Student: The target is glycine cleavage system protein H from Limosilactobacillus: MRILAHPWWLKSCGQDTYELGLTTKACELLGQLSFVDLPNPGAELKVGMPFVSLEGARMVISLDSPVNGQVMSVNPALSGFVSPTINNHGYLLKVESKSCELH

The starting nanobody is: EVQLVESGGGLVQAGGSLRLSCAASGSTFGINRMGWYRQAPGKQRVVVASIRDNGRTYYSNSVKGRFTISRDNAKNTVYLQMNSLKPEDTAVYYCWLIKRPFRLYWGQGTQVTVSS

Predicted complex (target, then binder):
């Protein structure tokens, strides 16, 4: 977990909505992803609570939410088996948060 | 709290077979996914296989067709049947599981050595 201390990037979409994705460093440490388990739309998010798990060539990891808020949607390209193109650093999910703060 | 106990490792000739087992004990309600990683001497840890609670499986390309992952939900146990073993399969094999919602647990590893 400490190796991935800052695994997230955020991109504002307006109206307190953000895309969340993995940084280049996080992708390199995980290796090619084989499976991504994302929360359901509507799920409540709290900073410091696990909310995703990732299986990669080099590791399986559980990541804590970087925000307080709610899941709005997940990237449909990531359901089930993960495309090799995840290395393009596409977003994993969209969230709503009024007090967004990355840790 | 979940504890994972691996067994079934050992020394085997190339072309042979082994079956690894990993039993989960403790607070085992809600196990979502289970799987195996391996680490060869001096190399990075790499994925071998995983299996979900709905039975879906994933295999790395290096083991497809030779290894089979399965689980016995009544025993909270994951198995890795390893056939047609090669010297490059020599590694410490680690089991892992995700308990709902996203709690990750690791075993301590079991050594598999494939002699030529």
């Amino acid at each position: 977990m400490r190796i991935l201390a800052h695994p997230w990037w955020l991109k504002s979409c307006g109206q307190d909505t953000y895309e969340l994705g993995l940084t280049t460093k996080a992708c390199e440490l995980l290796g090619q992803l084989s499976f991504v388990d994302l929360p359901n739309p509507g799920a409540e998010l709290k900073v410091g609570m696990p909310f995703v798990s990732l299986e990669g060539a080099r590791m399986v990891i559980s990541l804590d939410s970087p925000v307080n808020g709610q899941v709005m949607s997940v990237n449909p390209a990531l359901s089930g088996f993960v495309s090799p193109t995840i290395n393009n650093h596409g977003y994993l999910l969209k969230v709503e948060s009024k007090s967004c703060e990355l840790h | 709290e979940v504890q994972l106990v691996e067994s079934g490792g050992g020394l085997v000739q190339a072309g042979g077979s082994l079956r690894l087992s990993c039993a989960a004990s403790g607070s085992t309600f809600g196990i979502n996914r289970m799987g195996w990683y391996r680490q060869a001497p001096g190399k990075q840890r790499v994925v071998v296989a995983s299996i979900r609670d709905n039975g879906r499986t994933y295999y790395s390309n290096s083991v497809k067709g030779r290894f089979t992952i399965s689980r016995d939900n009544a025993k909270n146990t994951v198995y890795l049947q390893m056939n047609s073993l090669k010297p490059e399969d020599t590694a410490v094999y680690y089991c892992w599981l995700i308990k709902r919602p996203f709690r990750l647990y690791w075993g301590q590893g079991t050594q598999v050595t494939v002699s030529s």

How does it sit?

Tutor: Numbering each chain sequentially, the binder's R33 in CDR1 forms salt bridges with target D37 and E55, and S50 in CDR2 hydrogen-bonds to that same E55. CDR3 lies against the target's strands through W96, F102 and L104, while framework residues meet the turn around target A57. All structures and binding effects here come from computation, not measurement.

Student: Weaker or stronger: the binder with R33→T + S50→K?

Tutor: Predicted to be far weaker. Both original residues engage target E55, and the mutant finds no reliable pose. With simultaneous swaps, neither can be singled out.

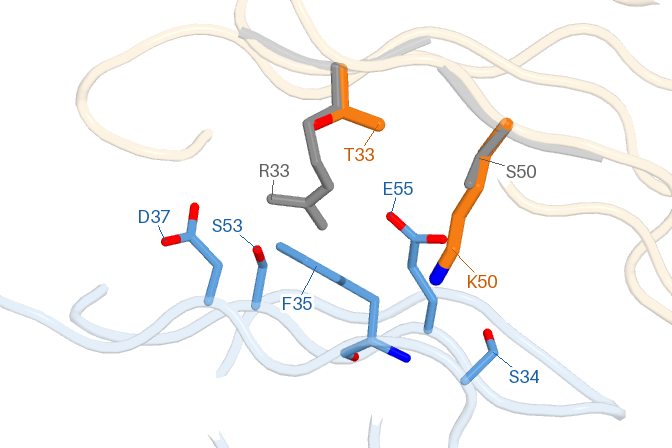
R33→T + S50→K overlaid on the earlier pose near target D37 and E55, with old side chains gray, new ones orange and target residues blue. The close-ups each come from a single predicted structure, whose polar contacts are dashed; only those that persist from model to model count as bonds in the text.

Student: Is R33→V alone stronger than the incumbent, our best design so far?

Tutor: No, equivalent in the model. Valine keeps the packing on target F35 but gives up the salt bridges and a hydrogen bond to target S53, so those appear dispensable.

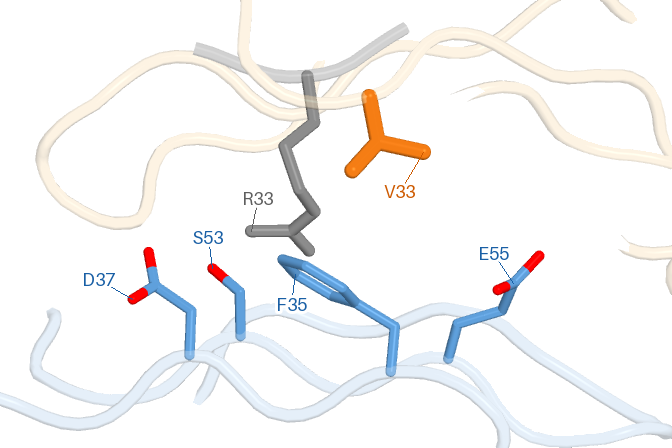
R33→V beside target F35, D37, S53 and E55.

Student: Is S50→V likely to strengthen binding?

Tutor: No, it probably weakens it greatly, and no dependable pose emerges. Valine is branched and lacks the hydroxyl that bonds to target E55.

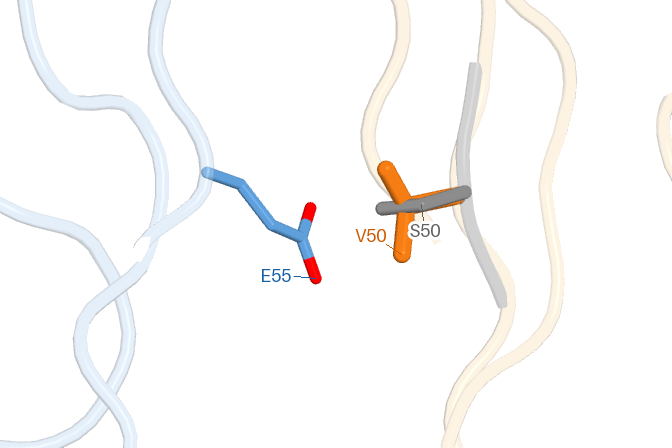
S50→V overlaid on the earlier pose by target E55.

Student: What is the expected effect of R33→Y?

Tutor: It is expected to diminish binding sharply, leaving the pose uncertain. Since valine is tolerated, the lost charge seems a poor explanation; a rigid ring may not fit beside target F35.

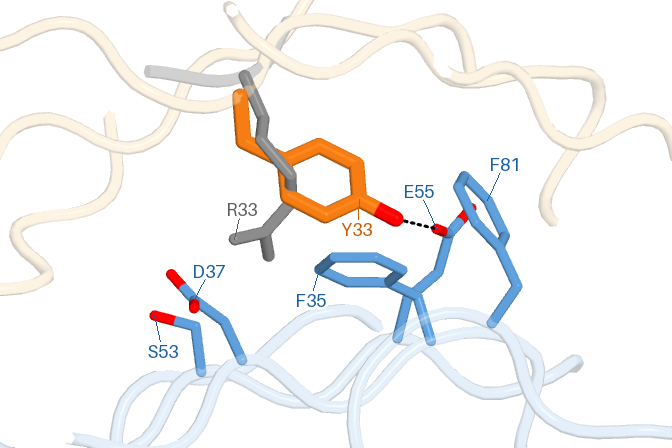
R33→Y among target F35, D37, E55 and F81.

Student: With L104→Q, would the complex be more or less stable?

Tutor: Less stable, by prediction, with no trustworthy pose. This CDR3 leucine rests on target V60 and I61, greasy side chains that presumably suit a polar amide poorly.

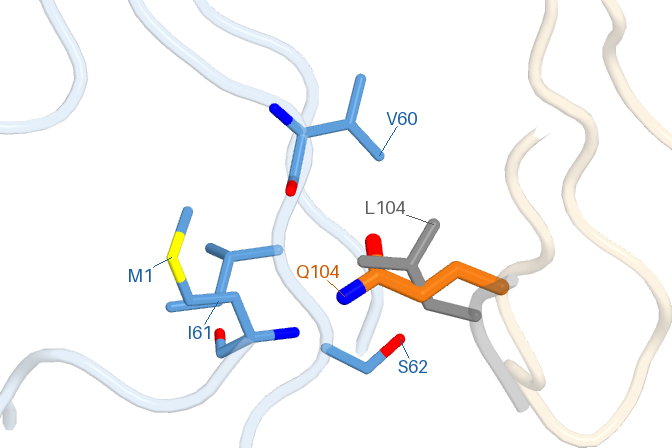
L104→Q near target V60, I61 and S62.

Student: Evaluate S50→E: better binder, worse or equivalent?

Tutor: A far worse binder, as modelled, without a settled pose. A longer, negative side chain replaces the hydrogen-bond donor facing target E55, and the acids would plausibly repel.

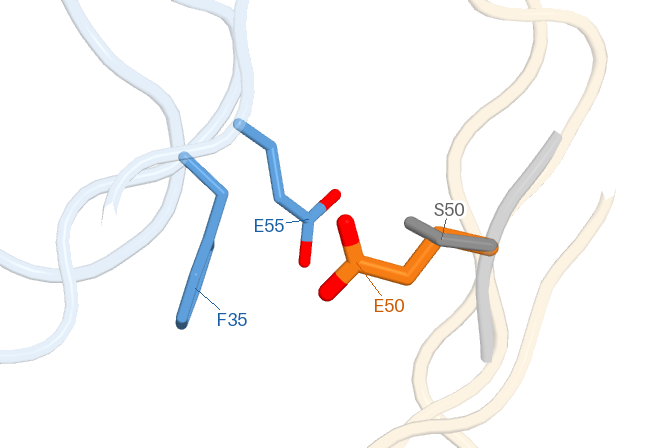
S50→E overlaid on the earlier pose near target F35 and E55.

Student: Weaker or stronger with W96→L?

Tutor: Computed to be much weaker, and the placement becomes unreliable. Tryptophan's broad ring covers target E55 and V60; leucine is hydrophobic too, but perhaps too small to span them.

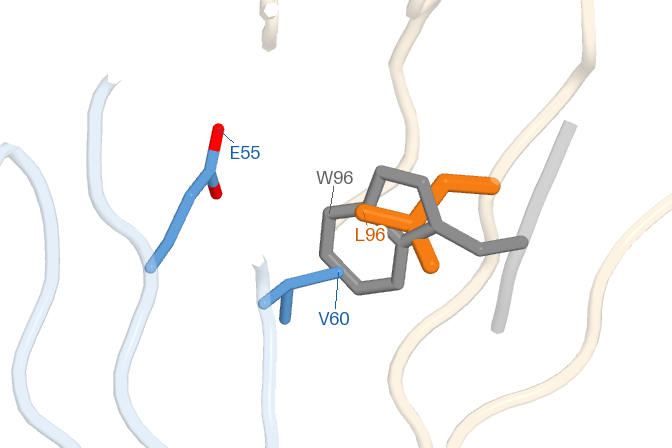
W96→L beside target E55 and V60.

Student: Does L104→F bind more strongly than the incumbent?

Tutor: No, it is predicted to be far weaker, with no clear pose. Phenylalanine stays nonpolar, so the spot against target V60 and I61 seems to select for shape as well.

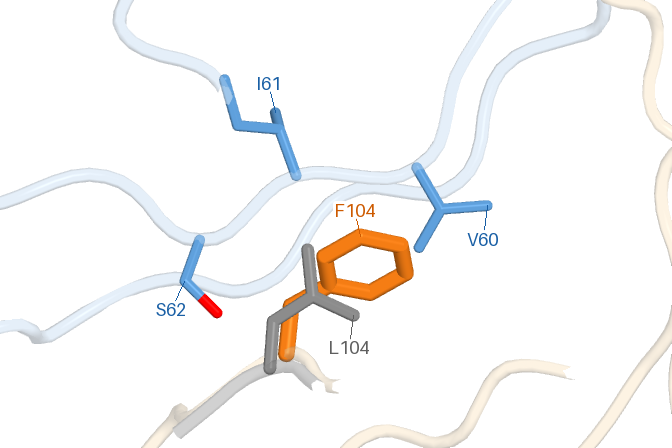
L104→F near target V60, I61 and S62.

Student: Is S50→A likely to help binding?

Tutor: No, it probably weakens it severely, again without a credible pose. Alanine removes only the hydroxyl and adds no bulk, which points to the hydrogen bond with target E55 as important.

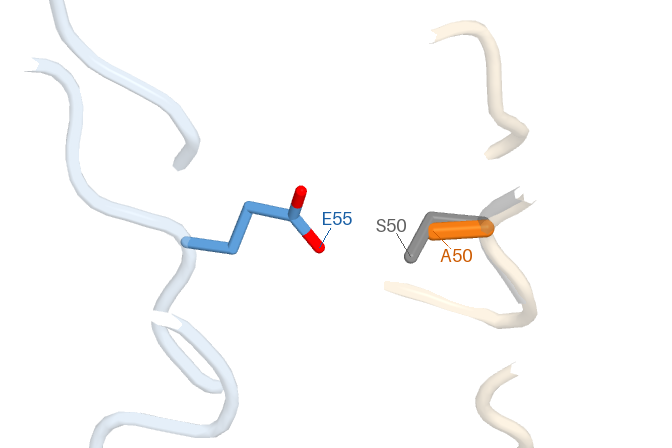
S50→A overlaid on the earlier pose by target E55.

Student: What should I expect from I98→A?

Tutor: Essentially no effect on predicted binding. This CDR3 isoleucine only grazes target S53, and alanine makes no lasting contact, so there seems little to lose.

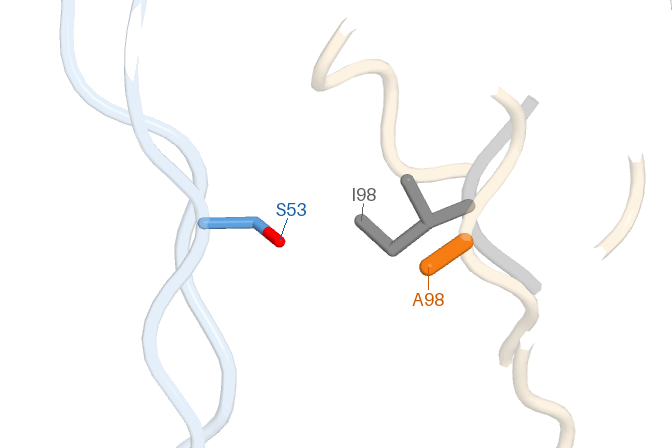
I98→A near target S53.

Student: Would Y58→H make the complex more or less stable?

Tutor: More stable in the model, so this mutant becomes the incumbent. In CDR2, tyrosine touches target S34 and F81; the smaller histidine keeps only S34. The framework contacts shift too: binder R45 meets target R58 and V47 meets target E55, while Y37 leaves target M59. The gain may come from that reseating, as the local contacts don't explain it.

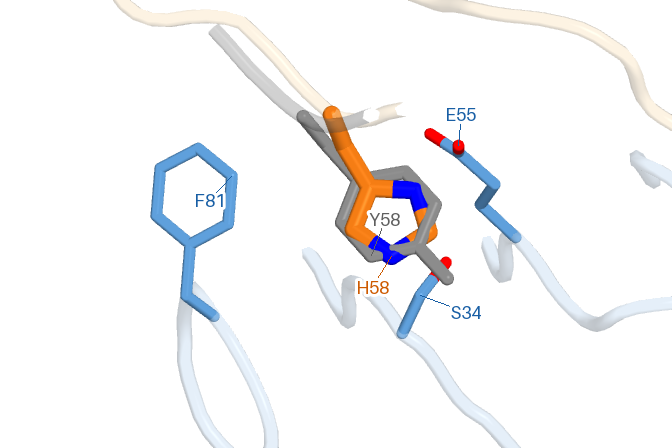
Y58→H with target S34, E55 and F81.

Student: Evaluate I98→F: better, worse or equivalent?

Tutor: A far better binder, by prediction, and the new incumbent, carrying H58 along. Isoleucine reaches only target S53, whereas phenylalanine also packs on target F35, L54, V60 and I61. The ring apparently fills a largely hydrophobic space that isoleucine and alanine leave open. Binder R100 also gains a salt bridge with target D37.

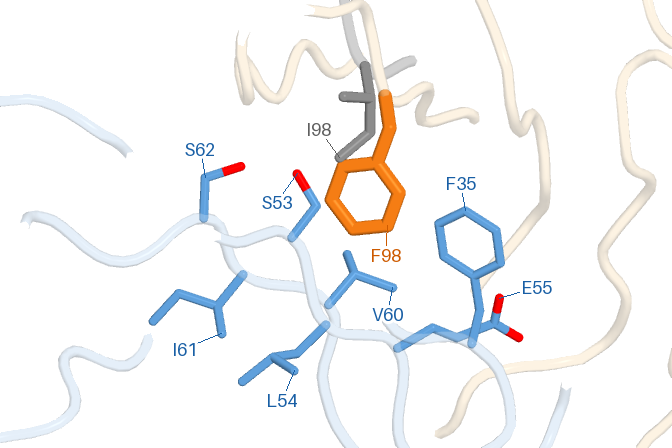
I98→F among target F35, S53, L54, V60 and I61.

Student: Weaker or stronger with R52→H?

Tutor: Neither, as computed, so the incumbent stays. This CDR2 arginine packs on target F35; histidine adds contact with target F81 and a hydrogen bond to target E55. Meanwhile binder N32 loses its bond to target D37, and the changes may cancel.

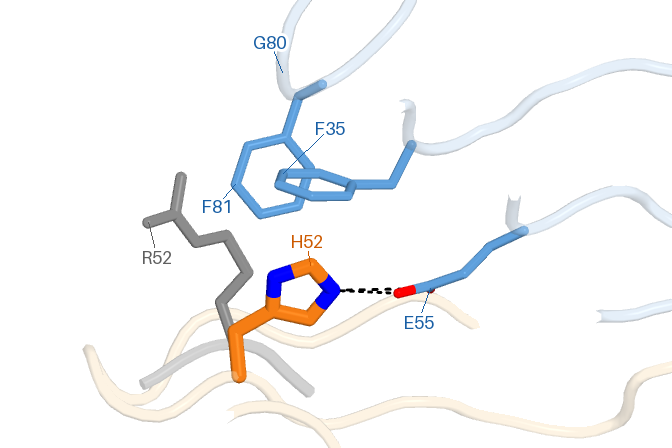
R52→H beside target F35, E55 and F81.

Student: Is the L104→K mutant stronger than the incumbent?

Tutor: No, far weaker in the prediction, with no convincing pose. Lysine would bring a charge against target V60 and I61. Like glutamine and phenylalanine, it seems unable to match leucine's compact, nonpolar fit.

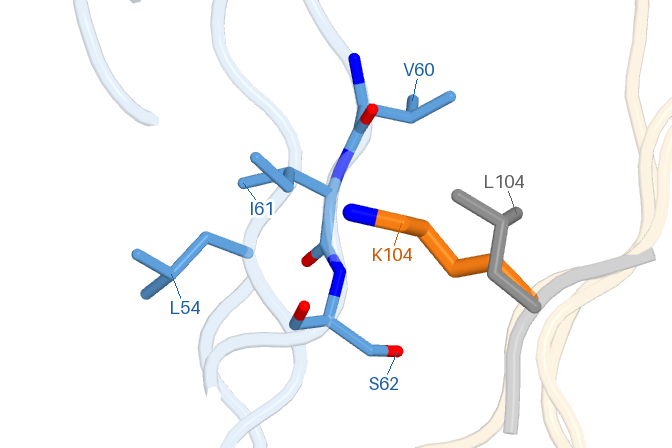
L104→K overlaid on the earlier pose near target V60 and I61.

Student: Is F102→R likely to strengthen binding?

Tutor: No, it probably weakens it greatly. Phenylalanine lies along target D37 to P39 and P50 to V52. Arginine keeps the backbone bond to target S62, and adds a salt bridge with target D37 and hydrogen bonds to the backbone of target L38 and F51. But it leaves target P50, and binder R100 loses its own bridge to D37. The polar bonds seemingly cannot repay burying a charge in place of a ring.

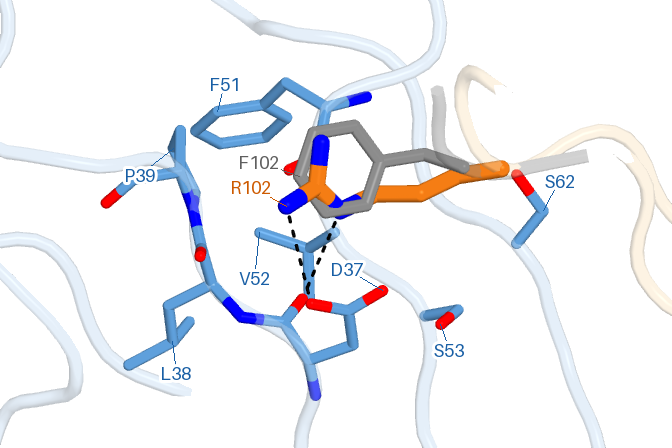
F102→R among target D37, L38, P39, F51 and V52.

Student: What is the expected effect of N32→Q + R52→H?

Tutor: It is expected to enhance binding, and both swaps enter the incumbent. In CDR1, the longer glutamine keeps asparagine's hydrogen bond to target D37 and adds packing on target F35. Histidine touches target F35 and F81, where arginine touches only F35. R52→H alone is neutral, so the gain presumably needs Q32, by itself or in partnership.

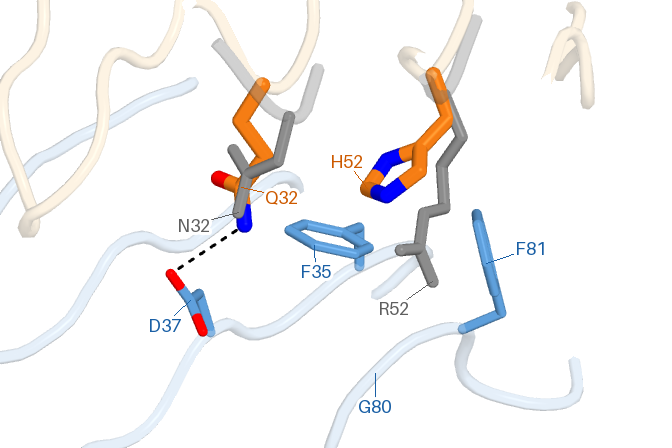
N32→Q + R52→H beside target F35, D37 and F81.

Student: With F102→D + L104→Y, is the complex more or less stable?

Tutor: Much less stable, the model suggests, and no firm pose remains. An acid replaces the ring near target D37, and a bulky aromatic replaces the leucine on target V60 and I61. Either could be responsible.

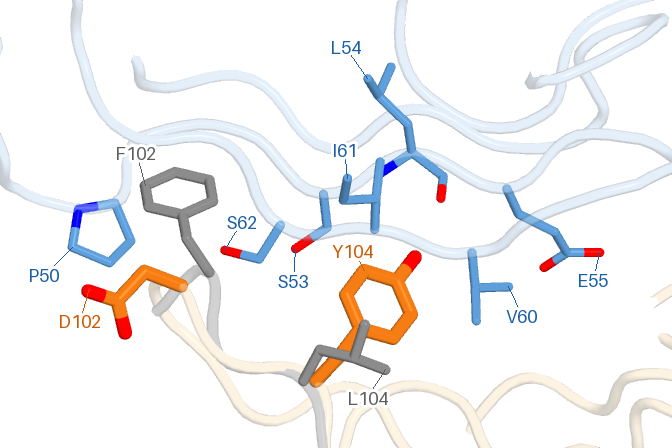
F102→D + L104→Y overlaid on the earlier pose near target P50, V60 and I61.

Student: Evaluate H52→Y: better, worse or equivalent?

Tutor: A worse binder, as predicted. Tyrosine keeps target F35 and F81 and adds a hydrogen bond to target E55. However, binder Q32 and F98 both lose target F35, and F98 also loses target L54, so the larger ring may displace its neighbors.

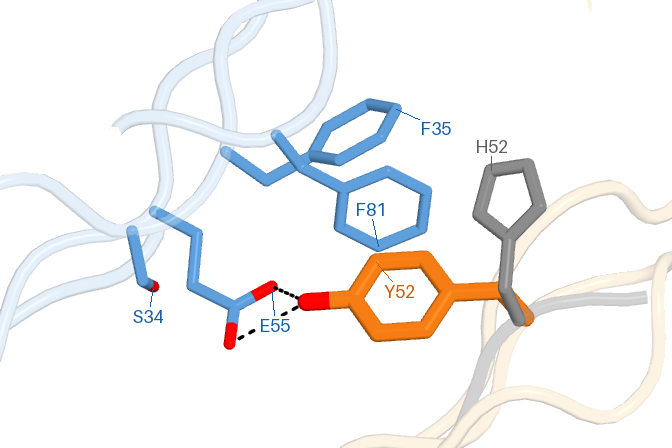
H52→Y with target S34, F35, E55 and F81.

Student: Which design is best overall?

Tutor: The one with N32→Q + R52→H + Y58→H + I98→F, predicted to bind far better than the start, with a confidently modelled interface: EVQLVESGGGLVQAGGSLRLSCAASGSTFGIQRMGWYRQAPGKQRVVVASIHDNGRTHYSNSVKGRFTISRDNAKNTVYLQMNSLKPEDTAVYYCWLFKRPFRLYWGQGTQVTVSS

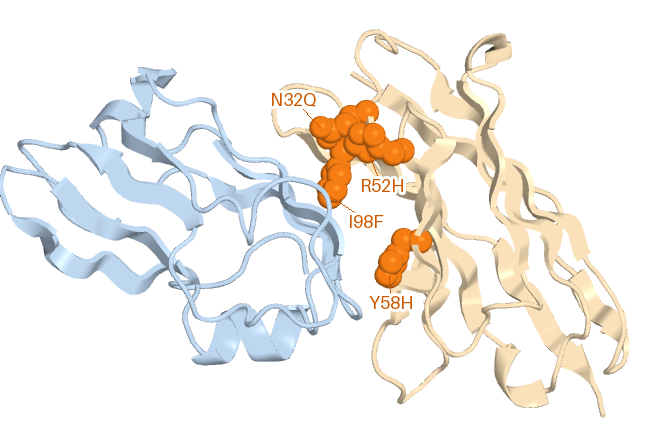
The final complex, with the target pale blue, the binder pale orange and the side chains that differ from the start as orange spheres.

Student: So what does this target want from a binder?

Tutor: The predictions favor well-fitted hydrophobic side chains in CDR3: tryptophan at 96 over target E55 and V60, phenylalanine at 98 between target F35 and V60, phenylalanine at 102 by target P50 to V52, and leucine at 104 on target V60 and I61. They also favor serine at 50, bonded to target E55, glutamine at 32 paired with histidine at 52 around target F35, and histidine at 58. Position 33 accepts arginine or valine.

They disfavor replacing S50, shrinking W96, a charge at 102, polar or aromatic residues at 104, and tyrosine at 33 or 52. Extra hydrogen bonds and salt bridges do not appear to make up for disturbed packing.